# Side-chain substitutions in a minibinder against Endonuclease V

The target was Endonuclease V from Mucilaginibacter, possibly a single domain of it: MILATDVYYLEDNTAKAVGALFHWQDNAASEIISIQVDNIAPYIPGEFYKRELPCILKVIEKAGLHRISTIIVDGNVYIDNAGSYGLGGKLWEALDGTIPVIGVAKTSFKNTEEKVIPVLRGQSQNPLYVSAIGMDVTEAAALIKGMQGEYRMPDILKQVDTATKEA

The starting design was a 70-residue minibinder: NRRARIARQRRELLRLVAQTFYYFFRKEFRKADEKFDQLFRLYNEVDDPALLTEIAIYIMDYFLARRKTQ

Computed backbone of the complex, before any changes:
Amino acid sequence: MILATDVYYLEDNTAKAVGALFHWQDNAASEIISIQVDNIAPYIPGEFYKRELPCILKVIEKAGLHRISTIIVDGNVYIDNAGSYGLGGKLWEALDGTIPVIGVAKTSFKNTEEKVIPVLRGQSQNPLYVSAIGMDVTEAAALIKGMQGEYRMPDILKQVDTATKEA
Amino acid sequence: NRRARIARQRRELLRLVAQTFYYFFRKEFRKADEKFDQLFRLYNEVDDPALLTEIAIYIMDYFLARRKTQ
Repeated sequence: MILATDVYYLEDNTAKAVGALFHWQDNAASEIISIQVDNIAPYIPGEFYKRELPCILKVIEKAGLHRISTIIVDGNVYIDNAGSYGLGGKLWEALDGTIPVIGVAKTSFKNTEEKVIPVLRGQSQNPLYVSAIGMDVTEAAALIKGMQGEYRMPDILKQVDTATKEA
Repeated sequence: NRRARIARQRRELLRLVAQTFYYFFRKEFRKADEKFDQLFRLYNEVDDPALLTEIAIYIMDYFLARRKTQ
């Protein structure tokens, strides 16, 4: 199954970490995993992944690594055309390269155009920016484009975002 | 010359990074966003790949942190 992940941080040094397990053509997740993470690491500029990565790994552990064929993260796999790792690359590395990672970002960045494919969905003129490691990025972009939903964000990715903000 | 221009850009970018996150940690989000807009505009004028990589993580971090925090 595919696991889509997201994390939302609260003011009491806690976070809500969520994962949705699904198949590519589903319009709703087969299972939603929600974890409250306490005593999260302090945020250090340039090191956001140190805060988010442990939360994502806890969701993966609860989902069961053996059930997961691909992971989607909110953010970039790479930060430049040279292949320097962003959040998605750090996750792939933390899993010893055993599971492909797709990054879905809402903003484009200079010096990343060779690693990122813009994807237009619905009637939005604002692309999603898709990156990947452990699989072909053109294939990843086609999969994200083909997900169910009539808007910029696929329905399942919207479901994940909503779940992180629910009590 | 070009190296001098890149050095001036780097100093100003790092100053704007520091100011952006200073206001962010104080929860002065309007001021942080204002400094971030200046940072992002200057960043988009850079044509040196090494400088782009050095600053990129701060740009990406702010977008994620700002969106994922109250």

The binder's third helix lay across a site lined by target Tyr43, Pro45, Phe48 and Phe109, beside an acidic cluster of Asp6, Glu52 and Asp74. All structures and binding effects were computed, not measured.

## Candidate 1: p.Asn44Trp

Binder Asn44, in helix 2, touched target Lys110 and hydrogen-bonded to it through the backbone. Tryptophan left predicted binding essentially unchanged and was not kept. It preserved the bond and reached target Phe109, but losses along helix 3 may have offset this.

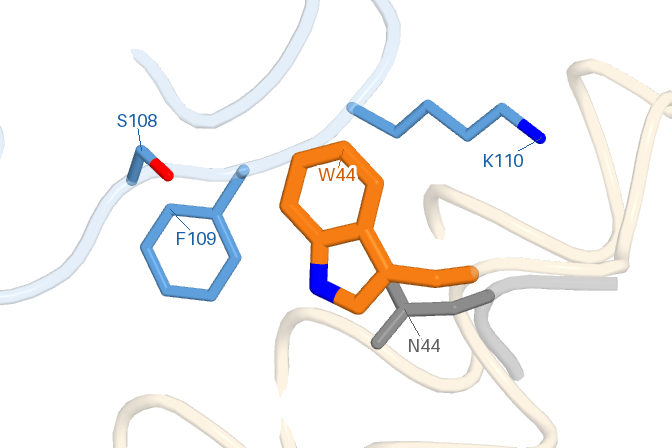
Close-up of p.Asn44Trp, with the old side chain gray, the new one orange, and target Ser108, Phe109 and Lys110 blue. Dashes in these pictures mark polar contacts in a single prediction; the text goes by what most predictions agree on, which may be fewer bonds.

## Candidate 2: p.Phe21Tyr/p.Lys27Arg

Binder Phe21, in helix 1, rested on target Tyr43 and Pro45, while binder loop residue Lys27 formed a salt bridge with target Glu11. The pair was predicted to improve binding and became the working design. Tyr21 added a hydrogen bond to target Tyr43, and Arg27 added packing to the salt bridge. Either could explain the gain.

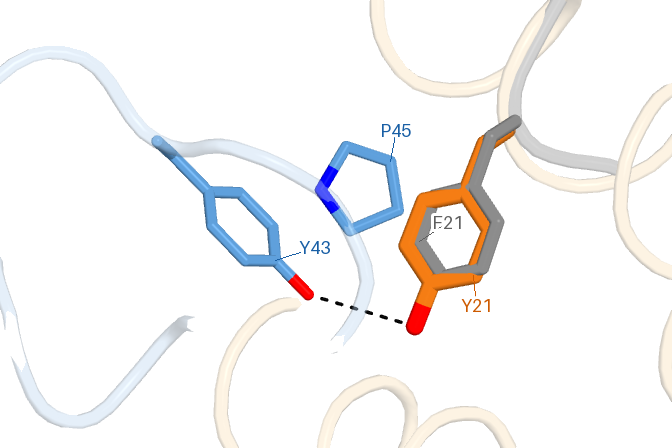
Substitution p.Phe21Tyr beside target Tyr43 and Pro45.

## Candidate 3: p.Glu28Gln

Binder loop residue Glu28 had no lasting contact with the target. Predicted binding was about the same, so glutamate stayed. Glutamine also made no stable contact, suggesting that this charge mattered little.

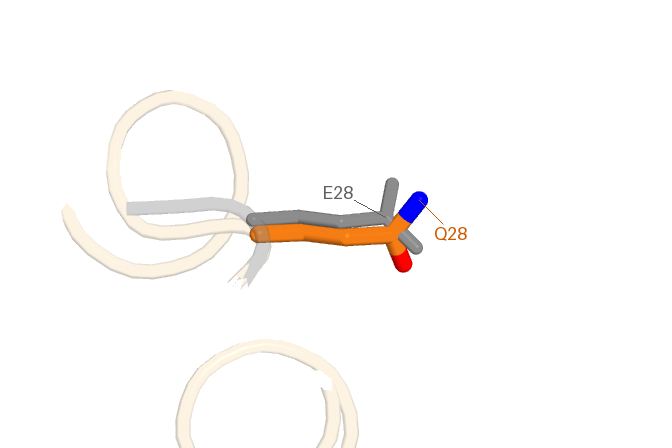
Substitution p.Glu28Gln, with no target residue near enough to draw.

## Candidate 4: p.Tyr43Arg/p.Leu64Phe

Binder Tyr43, in helix 2, grazed target Lys110, and binder Leu64, in helix 3, lay against target Phe48 and Asp74. Predicted binding was far weaker. The binder could not be placed reliably, so contacts could not explain the loss.

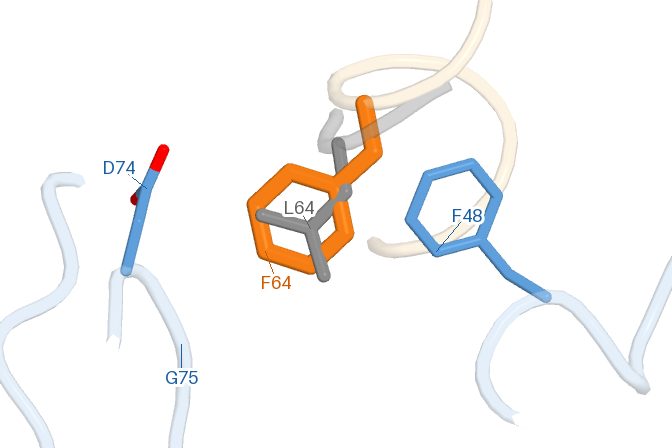
Substitution p.Leu64Phe with target Phe48, Asp74 and Gly75.

## Candidate 5: p.Leu64Tyr/p.Arg67Phe

Binder Leu64 was replaced along with nearby Arg67, which paired with target Asp74 close to the like-charged Lys106. The combination was predicted to impair binding. Tyr64 met target Phe48 and Gly75, while Phe67 only brushed target Tyr8. The missing salt bridge was a plausible cause, although extra bulk at position 64 could have contributed.

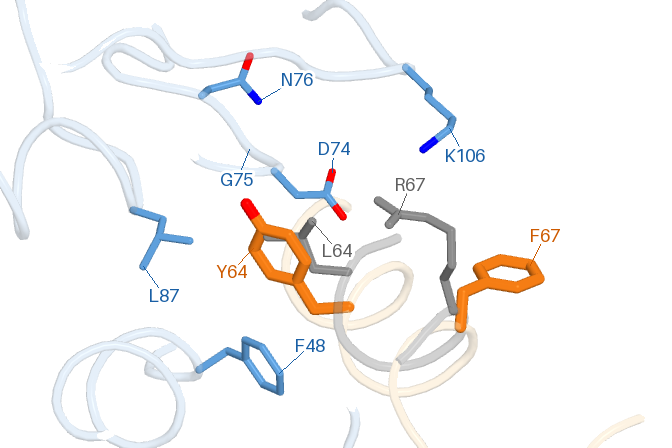
Substitutions p.Leu64Tyr/p.Arg67Phe among target residues including Phe48, Asp74, Gly75 and Lys106.

## Candidate 6: p.Phe63Tyr

In helix 3, binder Phe63 sat against target Thr107 and Phe109. Tyrosine was predicted to weaken binding. It retained only the Thr107 contact, perhaps because a hydroxyl, which is costly to bury without a partner, shifted the ring.

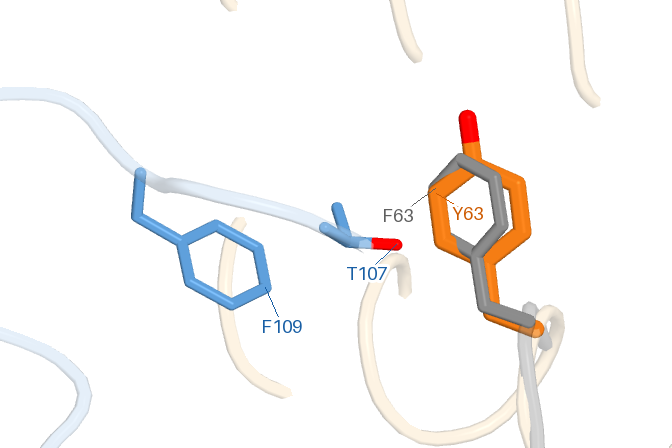
Substitution p.Phe63Tyr beside target Thr107 and Phe109.

## Candidate 7: p.Phe36Ala

Binder Phe36, in helix 2, made no persistent target contact. Alanine was predicted to boost binding and joined the working design. It made no stable contact itself, but binder Phe40 now packed against target Phe109, and binder Tyr43 against target Phe109 and Lys110. Removing the bulky ring may have let helix 2 settle closer.

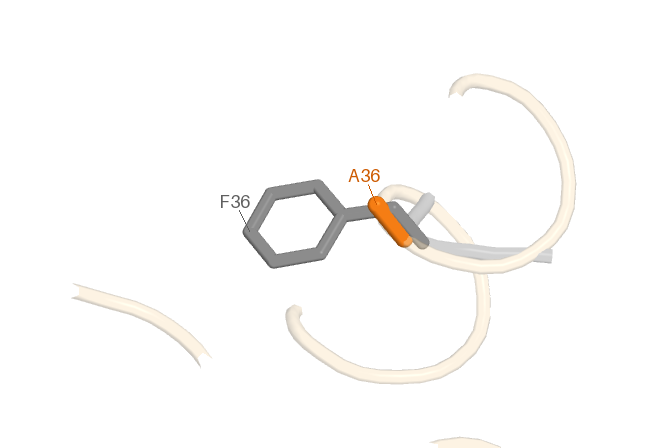
Substitution p.Phe36Ala, with no target residue within drawing range.

## Candidate 8: p.Arg67Lys

Binder Arg67 bridged to target Asp74 and touched target Lys106. Lysine made little difference to predicted binding and was not adopted. Only the salt bridge remained, suggesting that positive charge mattered more than arginine's shape.

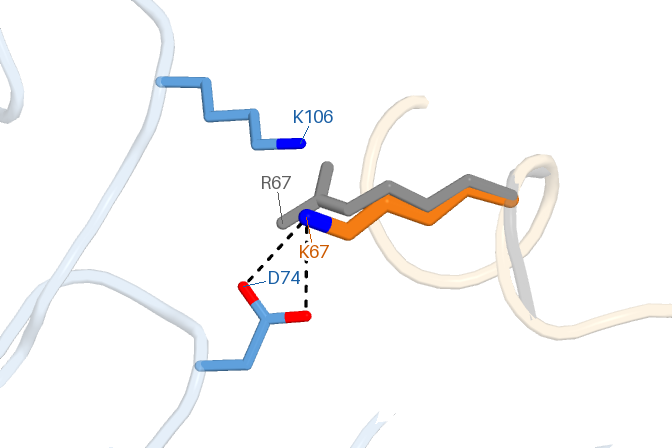
Substitution p.Arg67Lys with target Asp74 and Lys106.

## Candidate 9: p.Tyr43Thr

Binder Tyr43 leaned on target Phe109 and Lys110. With threonine, the design was predicted to bind far worse. Thr43 made a backbone hydrogen bond to Lys110, but the packing vanished, as did binder Asn44's bond. Threonine was probably too short to replace the ring.

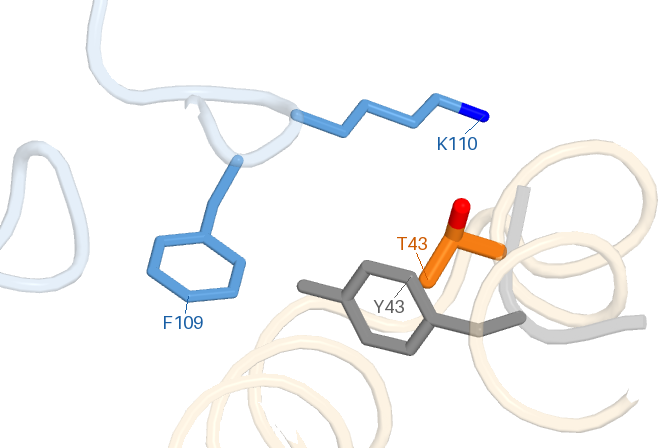
Substitution p.Tyr43Thr beside target Phe109 and Lys110.

## Candidate 10: p.Phe40Arg/p.Lys68Glu

Binder Phe40 contacted target Thr107 and Phe109, while binder Lys68, in helix 3, formed salt bridges with target Asp6, Glu52 and Asp74. The pair was predicted to diminish binding greatly, and no dependable arrangement of the complex emerged. Glutamate would likely repel the acidic cluster, but its effect was not separated from that of Arg40.

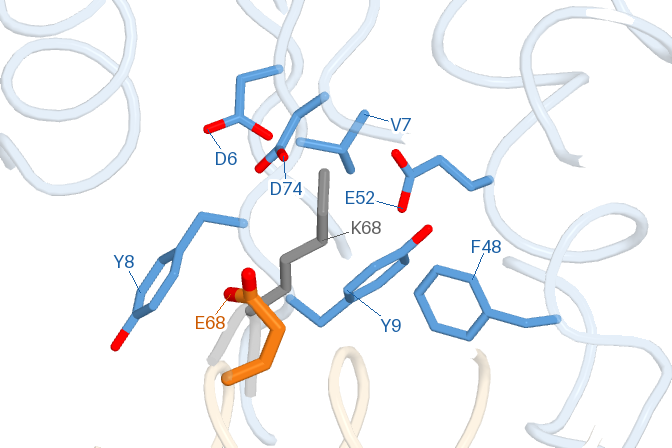
Substitution p.Lys68Glu among target residues including Asp6, Tyr9, Phe48, Glu52 and Asp74.

## Candidate 11: p.Leu52Thr

Early in helix 3, binder Leu52 touched target Lys110 and Asn111. Predicted binding was weaker with threonine. It reached only Lys110, suggesting that a smaller, more polar side chain covered this loop less well.

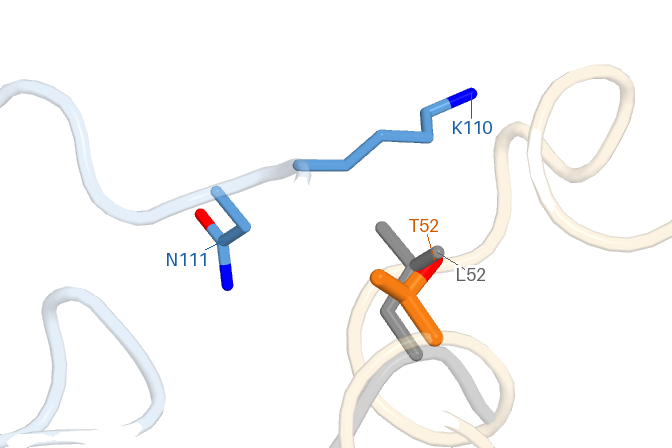
Substitution p.Leu52Thr with target Lys110 and Asn111.

## Candidate 12: p.Tyr58Arg

Binder Tyr58, in helix 3, covered target Pro45 and Gly46. Arginine was predicted to impair binding severely. It hydrogen-bonded to the Pro45 backbone, apparently a poor exchange for a flat ring lying on proline and glycine.

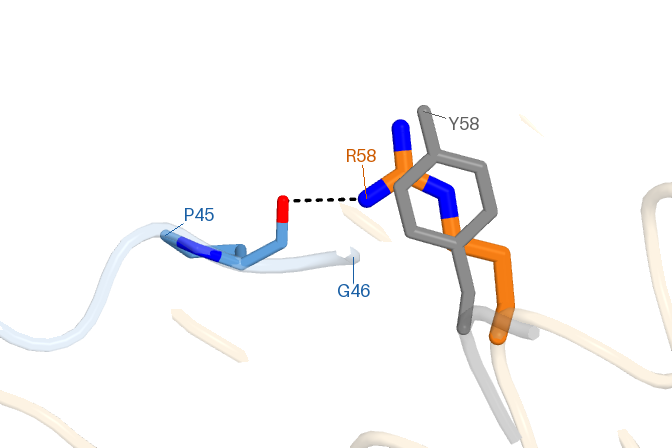
Substitution p.Tyr58Arg beside target Pro45 and Gly46.

## Candidate 13: p.Tyr58Val

The same binder ring over target Pro45 and Gly46 was replaced by valine. Predicted binding was again much weaker. Valine made no lasting contact, so hydrophobicity without the ring's reach seemed insufficient.

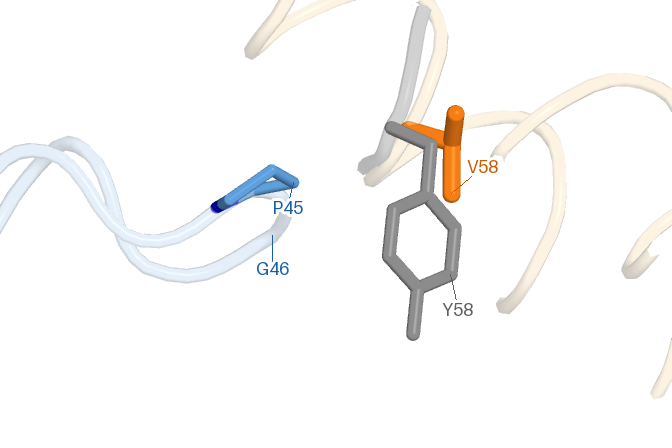
Substitution p.Tyr58Val beside target Pro45 and Gly46.

## Candidate 14: p.Arg27Tyr/p.Asn44Leu

Binder Arg27 paired with target Glu11, and the backbone of binder Asn44 bonded to target Lys110. This candidate was predicted to bind worse. Leu44 kept the bond and added packing, whereas Tyr27 lost Glu11. The broken salt bridge was a likely, though not isolated, cause.

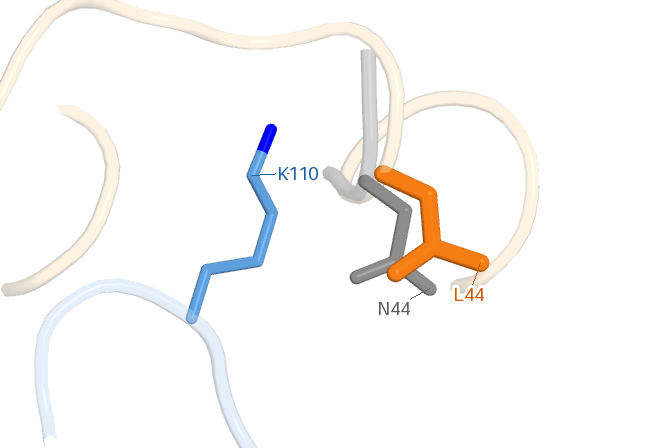
Substitution p.Asn44Leu with target Lys110.

## Candidate 15: p.Arg27Lys/p.Leu52Arg

Binder Arg27 engaged target Glu11, while binder Leu52 rested on target Lys110 and Asn111. Together the substitutions were predicted to weaken binding sharply. Lys27 preserved the salt bridge without the packing, and Arg52 merely skimmed Asn111. Lost packing and a new positive charge near Lys110 may both have contributed.

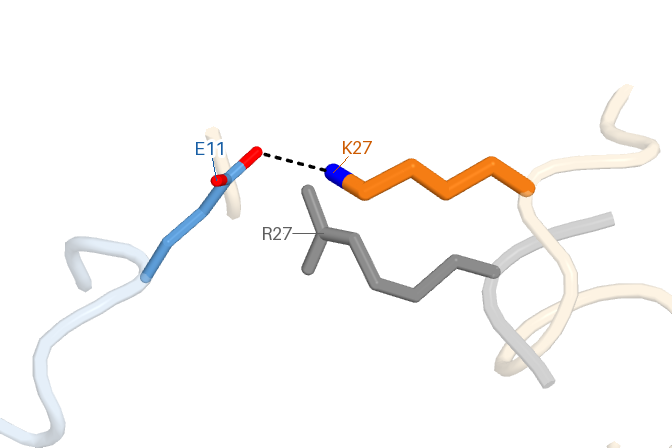
Substitution p.Arg27Lys with target Glu11.

## Candidate 16: p.Arg27Phe/p.Thr53Ala

Binder Arg27, the partner of target Glu11, was changed along with Thr53 of helix 3, which hydrogen-bonded to target Asp80. The pair was predicted to diminish binding. Phe27 had no stable contact, and Ala53 touched Asp80 without bonding to it. Either lost polar interaction could have mattered.

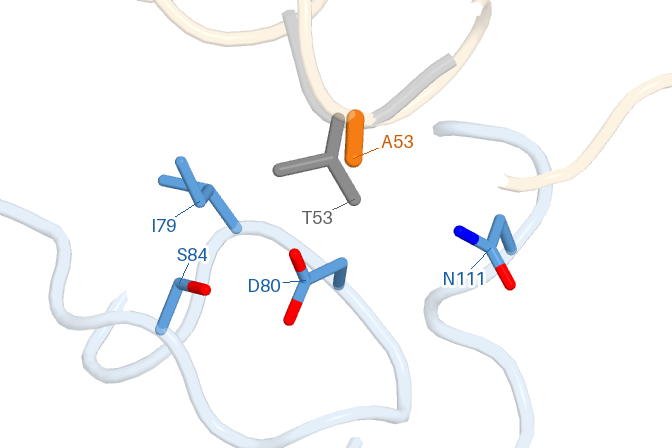
Substitution p.Thr53Ala with target Ile79, Asp80, Ser84 and Asn111.

## Candidate 17: p.Phe40His/p.Val46Ser

Binder Phe40 lay against target Thr107 and Phe109, and binder loop residue Val46 bonded through its backbone to target Lys110. Predicted binding was far weaker. Ser46 kept the bond, but His40 lost the packing. The more polar ring may have suited this patch poorly, although neither substitution was tested alone.

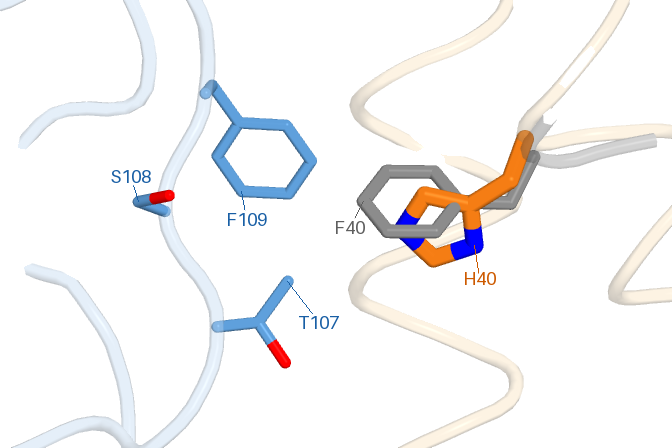
Substitution p.Phe40His with target Thr107, Ser108 and Phe109.

## The final design

The best design was candidate 7, carrying p.Phe21Tyr/p.Lys27Arg/p.Phe36Ala. It was predicted to bind far better than the starting design, with a confidently modelled interface.

Its sequence was: NRRARIARQRRELLRLVAQTYYYFFRREFRKADEKADQLFRLYNEVDDPALLTEIAIYIMDYFLARRKTQ

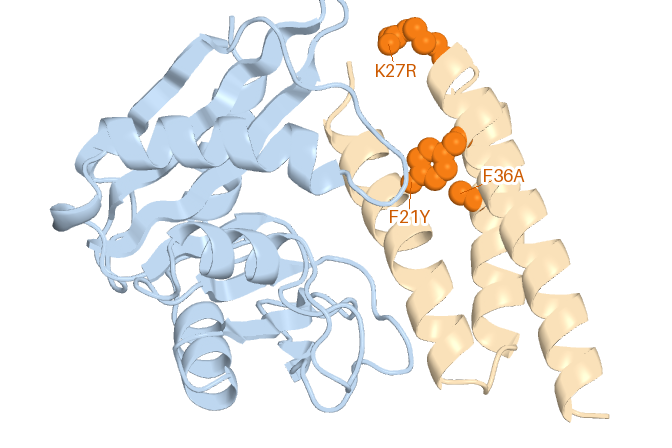
The final complex, with the target pale blue, the binder pale orange, and side chains that differ from the start as orange spheres.

## What the target wants from a binder

The predictions favored aromatic rings on two target surfaces. Binder Tyr21, Phe24, Phe25 and Tyr58 covered the target loop from Tyr43 to Gly46, while binder Phe40, Tyr43 and Phe63 gathered around target Phe109. Nearby, leucine was preferred at binder position 52, and alanine at position 36 appeared to help indirectly.

They also favored positive side chains facing target acids: Arg27 at Glu11, arginine or lysine at position 67 beside Asp74, and Lys68 in the acidic cluster. Hydrogen bonds came from binder Thr53 to target Asp80, and from binder Asp61, which was never varied, to the target backbone at Gly46 to Phe48.

Changes to avoid, according to the predictions, were arginine or valine at binder position 58, threonine at 43 or 52, and tyrosine at 63. Aromatic residues at 27, 64 or 67, polar residues at 40 and charge reversal at 68 were also disfavored, although that evidence came only from paired substitutions.